# Editing a minibinder against a Streptomyces I42 family protein

The target is a protease inhibitor I42 family protein from Streptomyces.

Target sequence: MTREGPTSEVTAFGGSVVIQLPESPTTGYRWELEGENDRVHIASSTFEEIRHAERLAGGGGMRIVRLDVIGAEPLRLGFALRRQWDTEPIERRVVVVTFAD

Starting binder: GLTLKVIDSEFDKDLGEFTYKVKLSNGKSATLKIKVTKVSDNSALAVISYKKLTEDEAYLVLKDIVDEVESYAEYKLNQ

Modelled complex:
């Protein structure tokens, strides 16, 4: 069953935007941008751990997705959290991109 | 004793291979890989390899990742 996650807003500056989504590296679930969009190119997708206390058991972090975006109209981007061998995601989120320029 | 944390992971769908980047509390970095292959209609084999980890440290990583590896093994058995 796919959960509907929160909708968030981010602002693009100079055709660039960074989207951060929570992830754990040991579960196999990874955030992916859904669909094709000629206004959007994925520049990178990297994982960064969240640091709390020095010796916390387990791990968690953020998927950092850097996008190159064009145009000036707001973009609604869907992201899905899924294991690569599963057909259905366990969660979807919408990120609305607005443009500062 | 030493603790460790998985700080990144990758999955190669073509190879059926998981790669985990591991950091230990003493600052050491290491890698653990698991390759899953179907060996019969009802069984899959997980081959584990690692560098810069002791057997005990590798076991700690395995405990964290068993659920996702078993999920993939089950997927392979149903193909």
């Amino acid at each position: 069953m796919t959960r509907e996650g929160p909708t968030s807003e981010v602002t693009a500056f100079g055709g660039s935007v960074v989207i951060q989504l929570p992830e754990s590296p040991t579960t196999g679930y990874r955030w992916e941008l859904e669909g094709e969009n000629d206004r959007v190119h994925i520049a990178s997708s990297t994982f960064e751990e969240i640091r709390h206390a020095e010796r916390l058991a387990g791990g968690g972090g953020m998927r950092i997705v850097r996008l190159d975006v064009i145009g000036a109209e707001p973009l609604r981007l869907g992201f899905a959290l899924r294991r690569q061998w599963d057909t259905e995601p366990i969660e979807r989120r919408v990120v609305v991109v607005t443009f500062a320029d | 004793g030493l603790t460790l944390k998985v700080i990144d992971s990758e999955f190669d769908k073509d190879l059926g291979e998981f790669t985990y980047k591991v950091k230990l509390s003493n600052g050491k970095s290491a890698t653990l890989k698991i390759k899953v292959t179907k060996v019969s209609d009802n069984s899959a084999l997980a081959v584990i390899s690692y560098k810069k980890l002791t057997e005990d440290e590798a076991y700690l990583v395995l405990k964290d990742i068993v659920d996702e590896v078993e999920s993939y093994a089950e997927y392979k058995l149903n193909q």

All structures here are modeled, and every effect on binding is predicted rather than measured.

## Round 1

G1R/D8T is predicted to be damaging, so the starting design remains the reference. Binder G1, at the chain's tip, has no lasting target contact, and D8, in the first strand, only grazes target P25 and F47. The variant cannot be placed reliably, which such slight contacts do not explain.

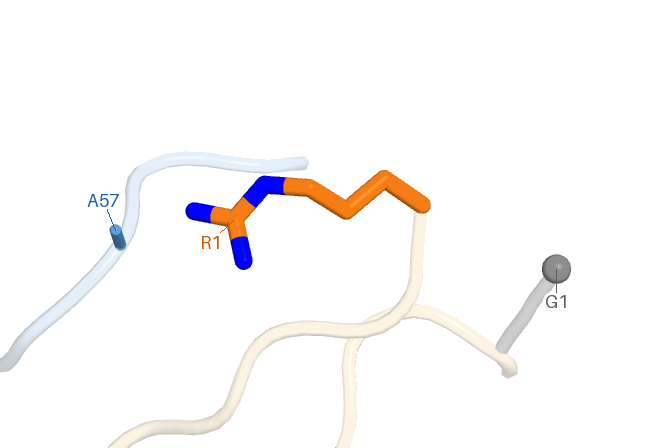
G1R near target A57, overlaid on the earlier pose, with the old side chain gray, the new one orange and target residues blue. Dashes in these pictures mark polar contacts in a single prediction; only those that persist from model to model count as bonds in the text.

## Round 2

S9D/E68D comes out behind in the prediction and is dropped. In the reference, binder S9 hydrogen-bonds to the backbone of target P25, while E68, in the helix, lies against target T27 and G28 and bonds to the G28 backbone. The variant's placement is uncertain, perhaps because aspartate suits one of these backbone contacts poorly.

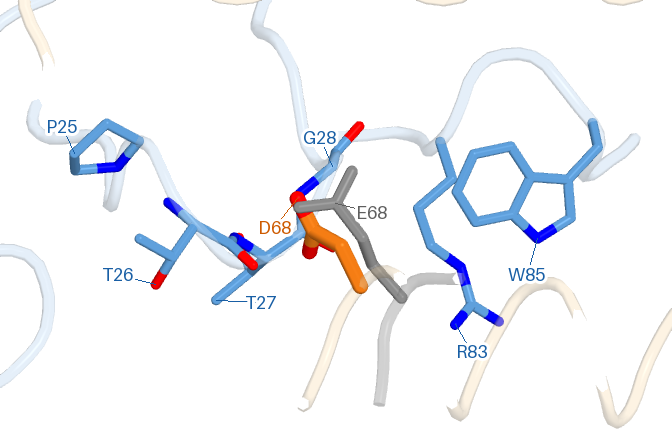
E68D beside target T27, G28 and W85.

## Round 3

The calculation disfavors F11I/D67E, and the reference stands. Binder F11 rests on target Q84 and W85, whereas D67 merely brushes target R83. No dependable pose emerges. Losing the flat aromatic ring is the likelier cause, though the edits are not separated.

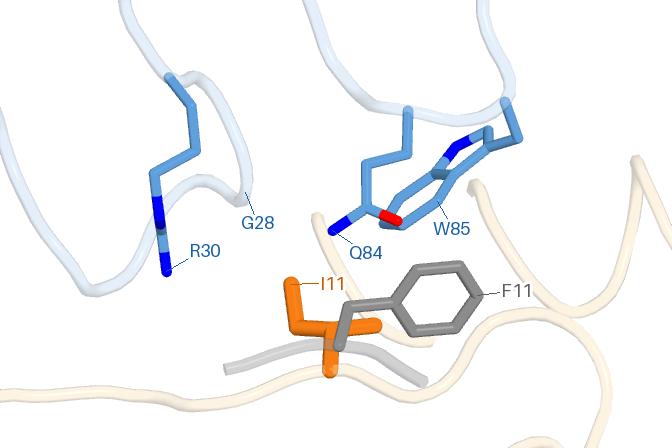
F11I beside target Q84 and W85.

## Round 4

D14E/K23R is predicted to be advantageous and becomes the reference. Binder loop position 14 makes no steady contact with either side chain. In the second strand, K23 also has none, but R23 forms a salt bridge with target E49. Arginine's longer reach plausibly explains the gain, although it is not tested alone.

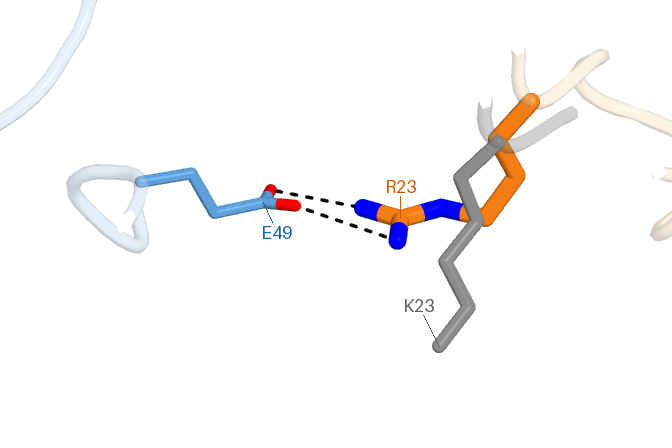
K23R with target E49.

## Round 5

V6L/Y75W is a much poorer predicted binder and is discarded. Binder V6 sits against target P25 and T26, and Y75 against target W85. Both replacements are larger and may crowd these contacts, but the variant has no trustworthy pose to confirm this.

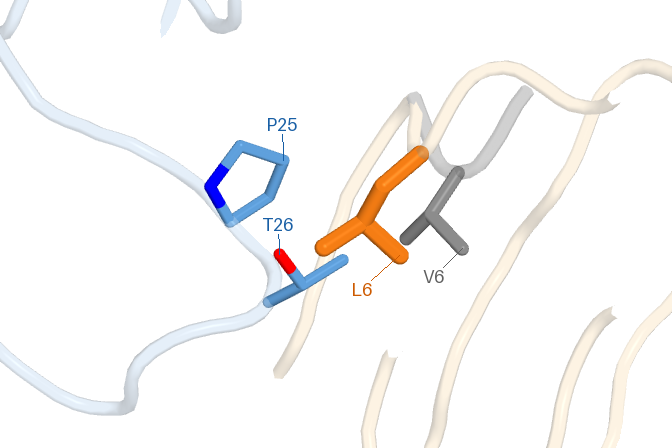
V6L overlaid on the earlier pose, near target P25 and T26.

## Round 6

K5E/R23E is predicted to be tolerated, ranking about level with the reference, which is kept. Binder K5 and R23 both give up salt bridges with target E49. Instead, E5 touches target G59 and E23 pairs with target R51. With both charges available here, the target seems to offer a compensating partner.

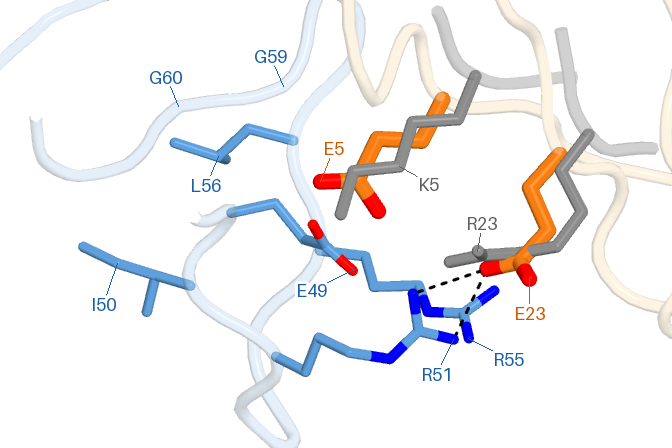
K5E/R23E among target E49, R51 and G59.

## Round 7

D8H/D64H ranks far lower and is set aside. Binder D8 skims target P25 and F47, and D64 skims target T26. The variant's position is unresolved. Two bulky rings replace two small acids, but these light contacts do not account for so large a drop.

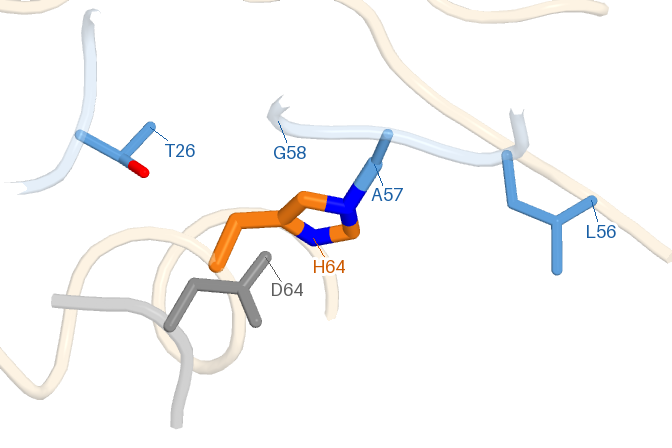
D64H near target T26, A57 and G58.

## Round 8

V6I/R23K is strongly disfavored by the calculation, leaving the reference unchanged. It enlarges binder V6 against target P25 and T26 and removes the arginine that pairs with target E49. No reliable pose results. The starting design is placed successfully with K23, so suspicion falls more on isoleucine.

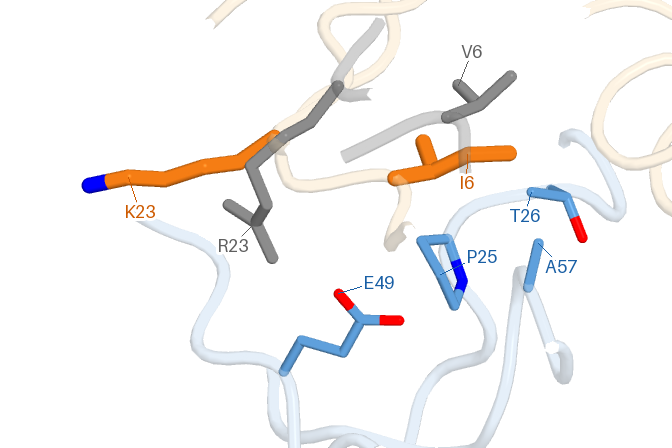
V6I/R23K with target P25, T26 and E49.

## Round 9

V6I/F11Y comes out far behind in the prediction and is not kept. Besides enlarging binder V6 again, it adds a hydroxyl to the ring that meets target Q84 and W85. The complex is again uncertain. Every enlargement of V6 so far accompanies a large loss, suggesting little room there, and the tyrosine's own effect is unknown.

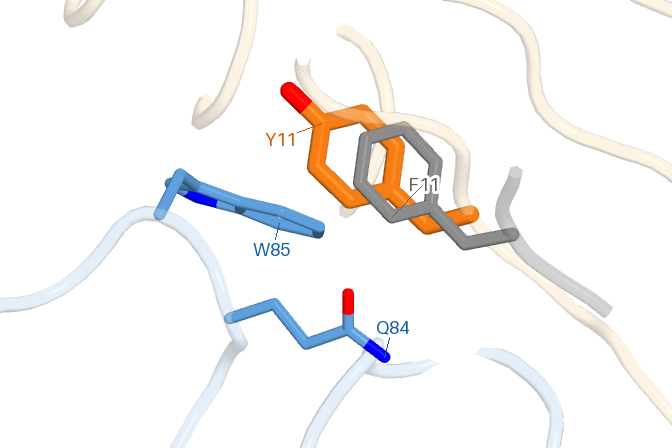
F11Y beside target Q84 and W85.

## Round 10

I7R/R23K is predicted to be damaging, and the reference holds. Binder I7 leans on target E49, the salt-bridge partner of R23. An arginine at 7 could in principle pair with that acid, yet the variant finds no convincing placement. Lost packing or the lost R23 bridge could be responsible.

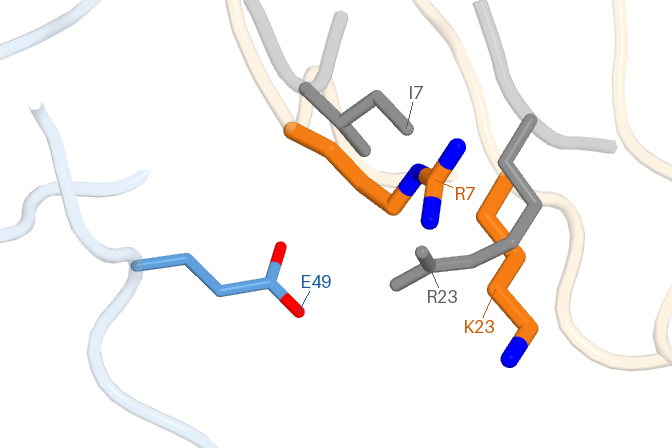
I7R/R23K around target E49.

## Round 11

S9V/R23N ranks much lower and is dropped. In the reference, binder S9 hydrogen-bonds to target R30 and the P25 backbone. Valine has no hydroxyl, and asparagine at 23 cannot form a salt bridge with either target E49 or R51. Both losses may matter, though the variant's pose is too doubtful to tell.

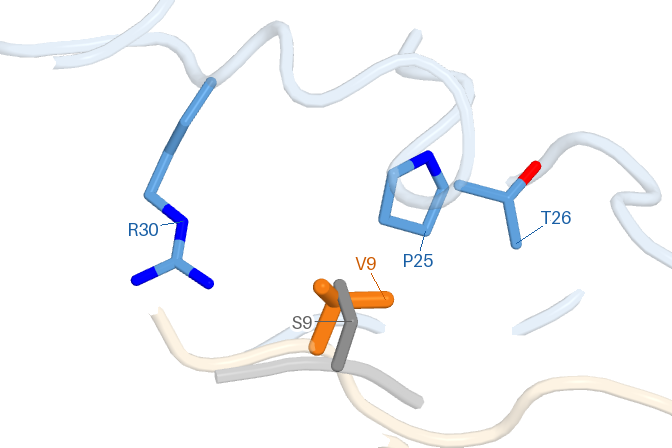
S9V near target P25, T26 and R30.

## Round 12

I65V/E68A is a far better predicted binder and becomes the reference. Binder V65 keeps isoleucine's contact with target T26. A68 touches only target T27, giving up glutamate's contacts with G28 and W85, including the G28 backbone hydrogen bond. Smaller side chains may let the helix settle against this loop without burying a charge. Neither edit can be credited alone.

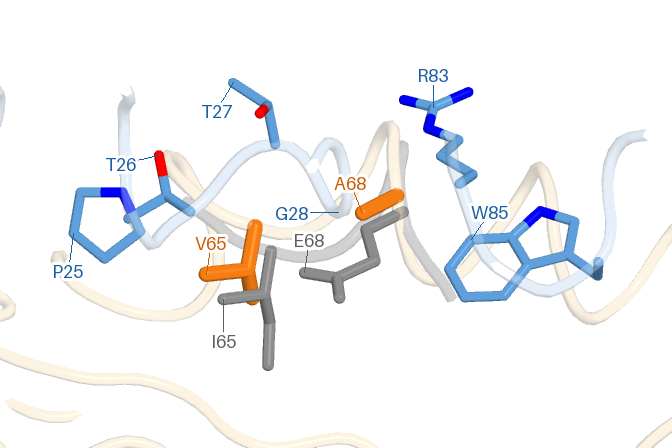
I65V/E68A against target T26, T27 and G28.

## Round 13

The calculation heavily disfavors Y20Q/S71E, so it is discarded. Binder Y20 only just reaches target P25 and T26, but S71 hydrogen-bonds to target R83 and W85. The variant cannot be positioned with confidence. Glutamate may be too long for the serine's site, even with an arginine nearby, or losing Y20 may unsettle the binder's fold.

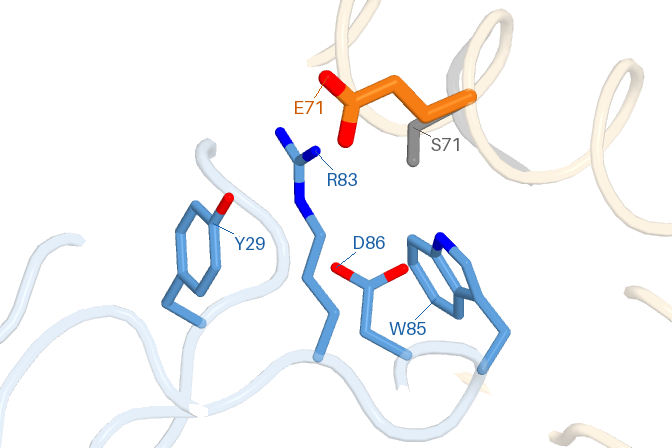
S71E overlaid on the earlier pose, near target R83, W85 and D86.

## Round 14

V65Y/Y72I is predicted to be very damaging, and the reference stays. It puts a large ring where binder V65 meets target T26 and removes the ring that binder Y72 lays on target W85. No clear pose remains, consistent with crowding at one site, lost aromatic packing at the other, or both.

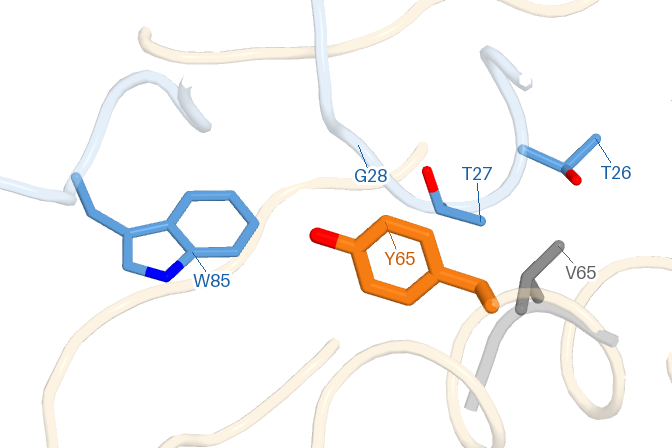
V65Y near target T26, T27 and G28.

## Round 15

K13M/Y72F comes out ahead in the prediction and becomes the reference. Binder loop residue K13 hardly reaches target Q84, whereas M13 settles against target W85. F72 preserves the tyrosine's contact with W85. A more complete nonpolar surround for this tryptophan is a plausible source of the pair's gain.

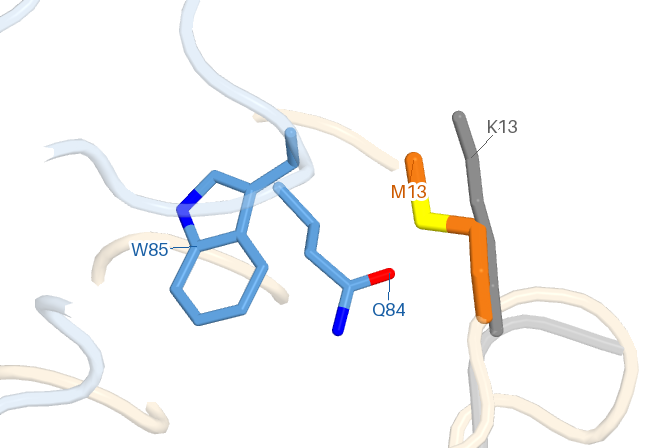
K13M beside target Q84 and W85.

## Round 16

D8N/S49K is predicted to be tolerated, with no real gain, so the reference is retained. Binder N8 grazes target P25 and F47 just as aspartate does, and binder position 49, in the fourth strand, stays without steady contact. Binder K5 loses its packing against target E49 at no evident cost.

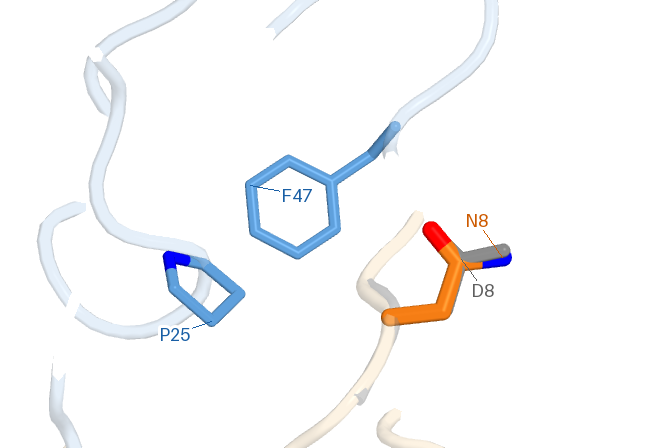
D8N near target P25 and F47.

## Round 17

D8N/K52D ranks about the same as the reference and is not adopted. Binder N8 behaves as before, loop position 52 holds no lasting target contact with either charge, and K5 again loosens against target E49. The charge at binder position 8 appears dispensable.

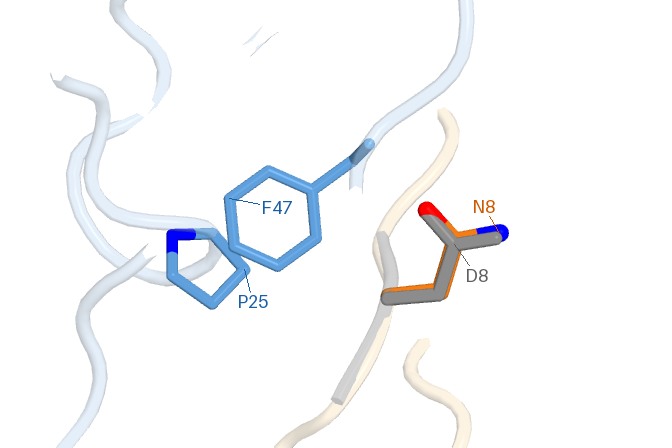
D8N alongside target P25 and F47.

## Round 18

K5E/F72V comes out far behind in the prediction and is dropped. Binder K5 has a salt bridge with target E49 and a hydrogen bond to the I50 backbone, whereas E5 places like charges together. V72 still touches target W85 with a smaller side chain, and binder D64 gains contact with target G58. Because K5E is tolerated alongside R23E, any harm from it seems to depend on context, and the lost ring may matter as much.

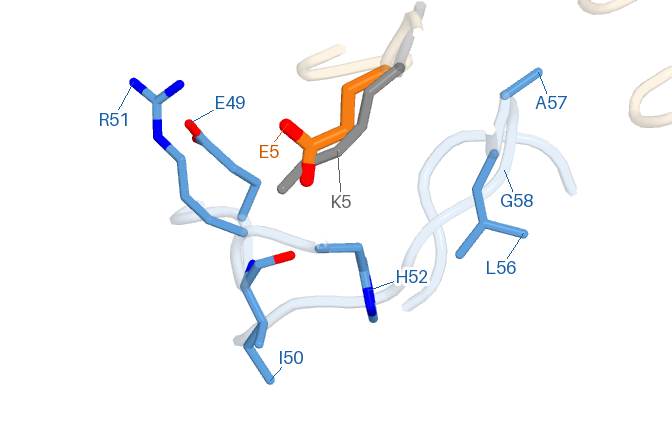
K5E near target E49, I50 and R51.

## What the predictions favor

The best design is the round 15 reference, carrying K13M/D14E/K23R/I65V/E68A/Y72F. It is a far better predicted binder than the start, with a confidently modeled interface.

Final binder: GLTLKVIDSEFDMELGEFTYKVRLSNGKSATLKIKVTKVSDNSALAVISYKKLTEDEAYLVLKDVVDAVESFAEYKLNQ

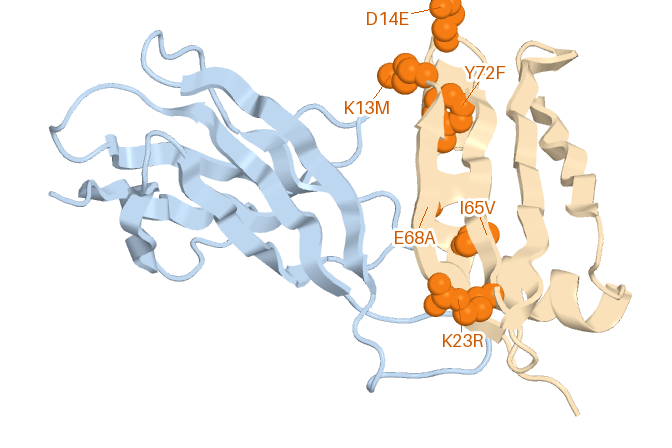
The final complex, with the target pale blue, the binder pale orange and the changed side chains as orange spheres.

Around target W85, the predictions favor a nonpolar, largely aromatic cradle of binder F11, M13, F18, F72 and Y75, with a small S71 hydrogen-bonding to target R83 and W85. Along the target's P25–G28 loop they favor compact side chains: binder V6, V65 and A68, plus the hydroxyl of S9. Binder V6 and D64 also hydrogen-bond to the backbone of target A57 and G58, respectively.

Charged positions do well with a complementary partner: binder K5 and R23 with target E49, and binder E10 with target R30. The acidic pair E5/E23 is a comparable alternative, with E23 reaching target R51.

The predictions argue against added bulk at binder positions 6, 65 and 71, replacing the rings at 11 and 72 with branched side chains, and losing the serine at 9. Since all edits come in pairs, these single-position lessons remain inferences.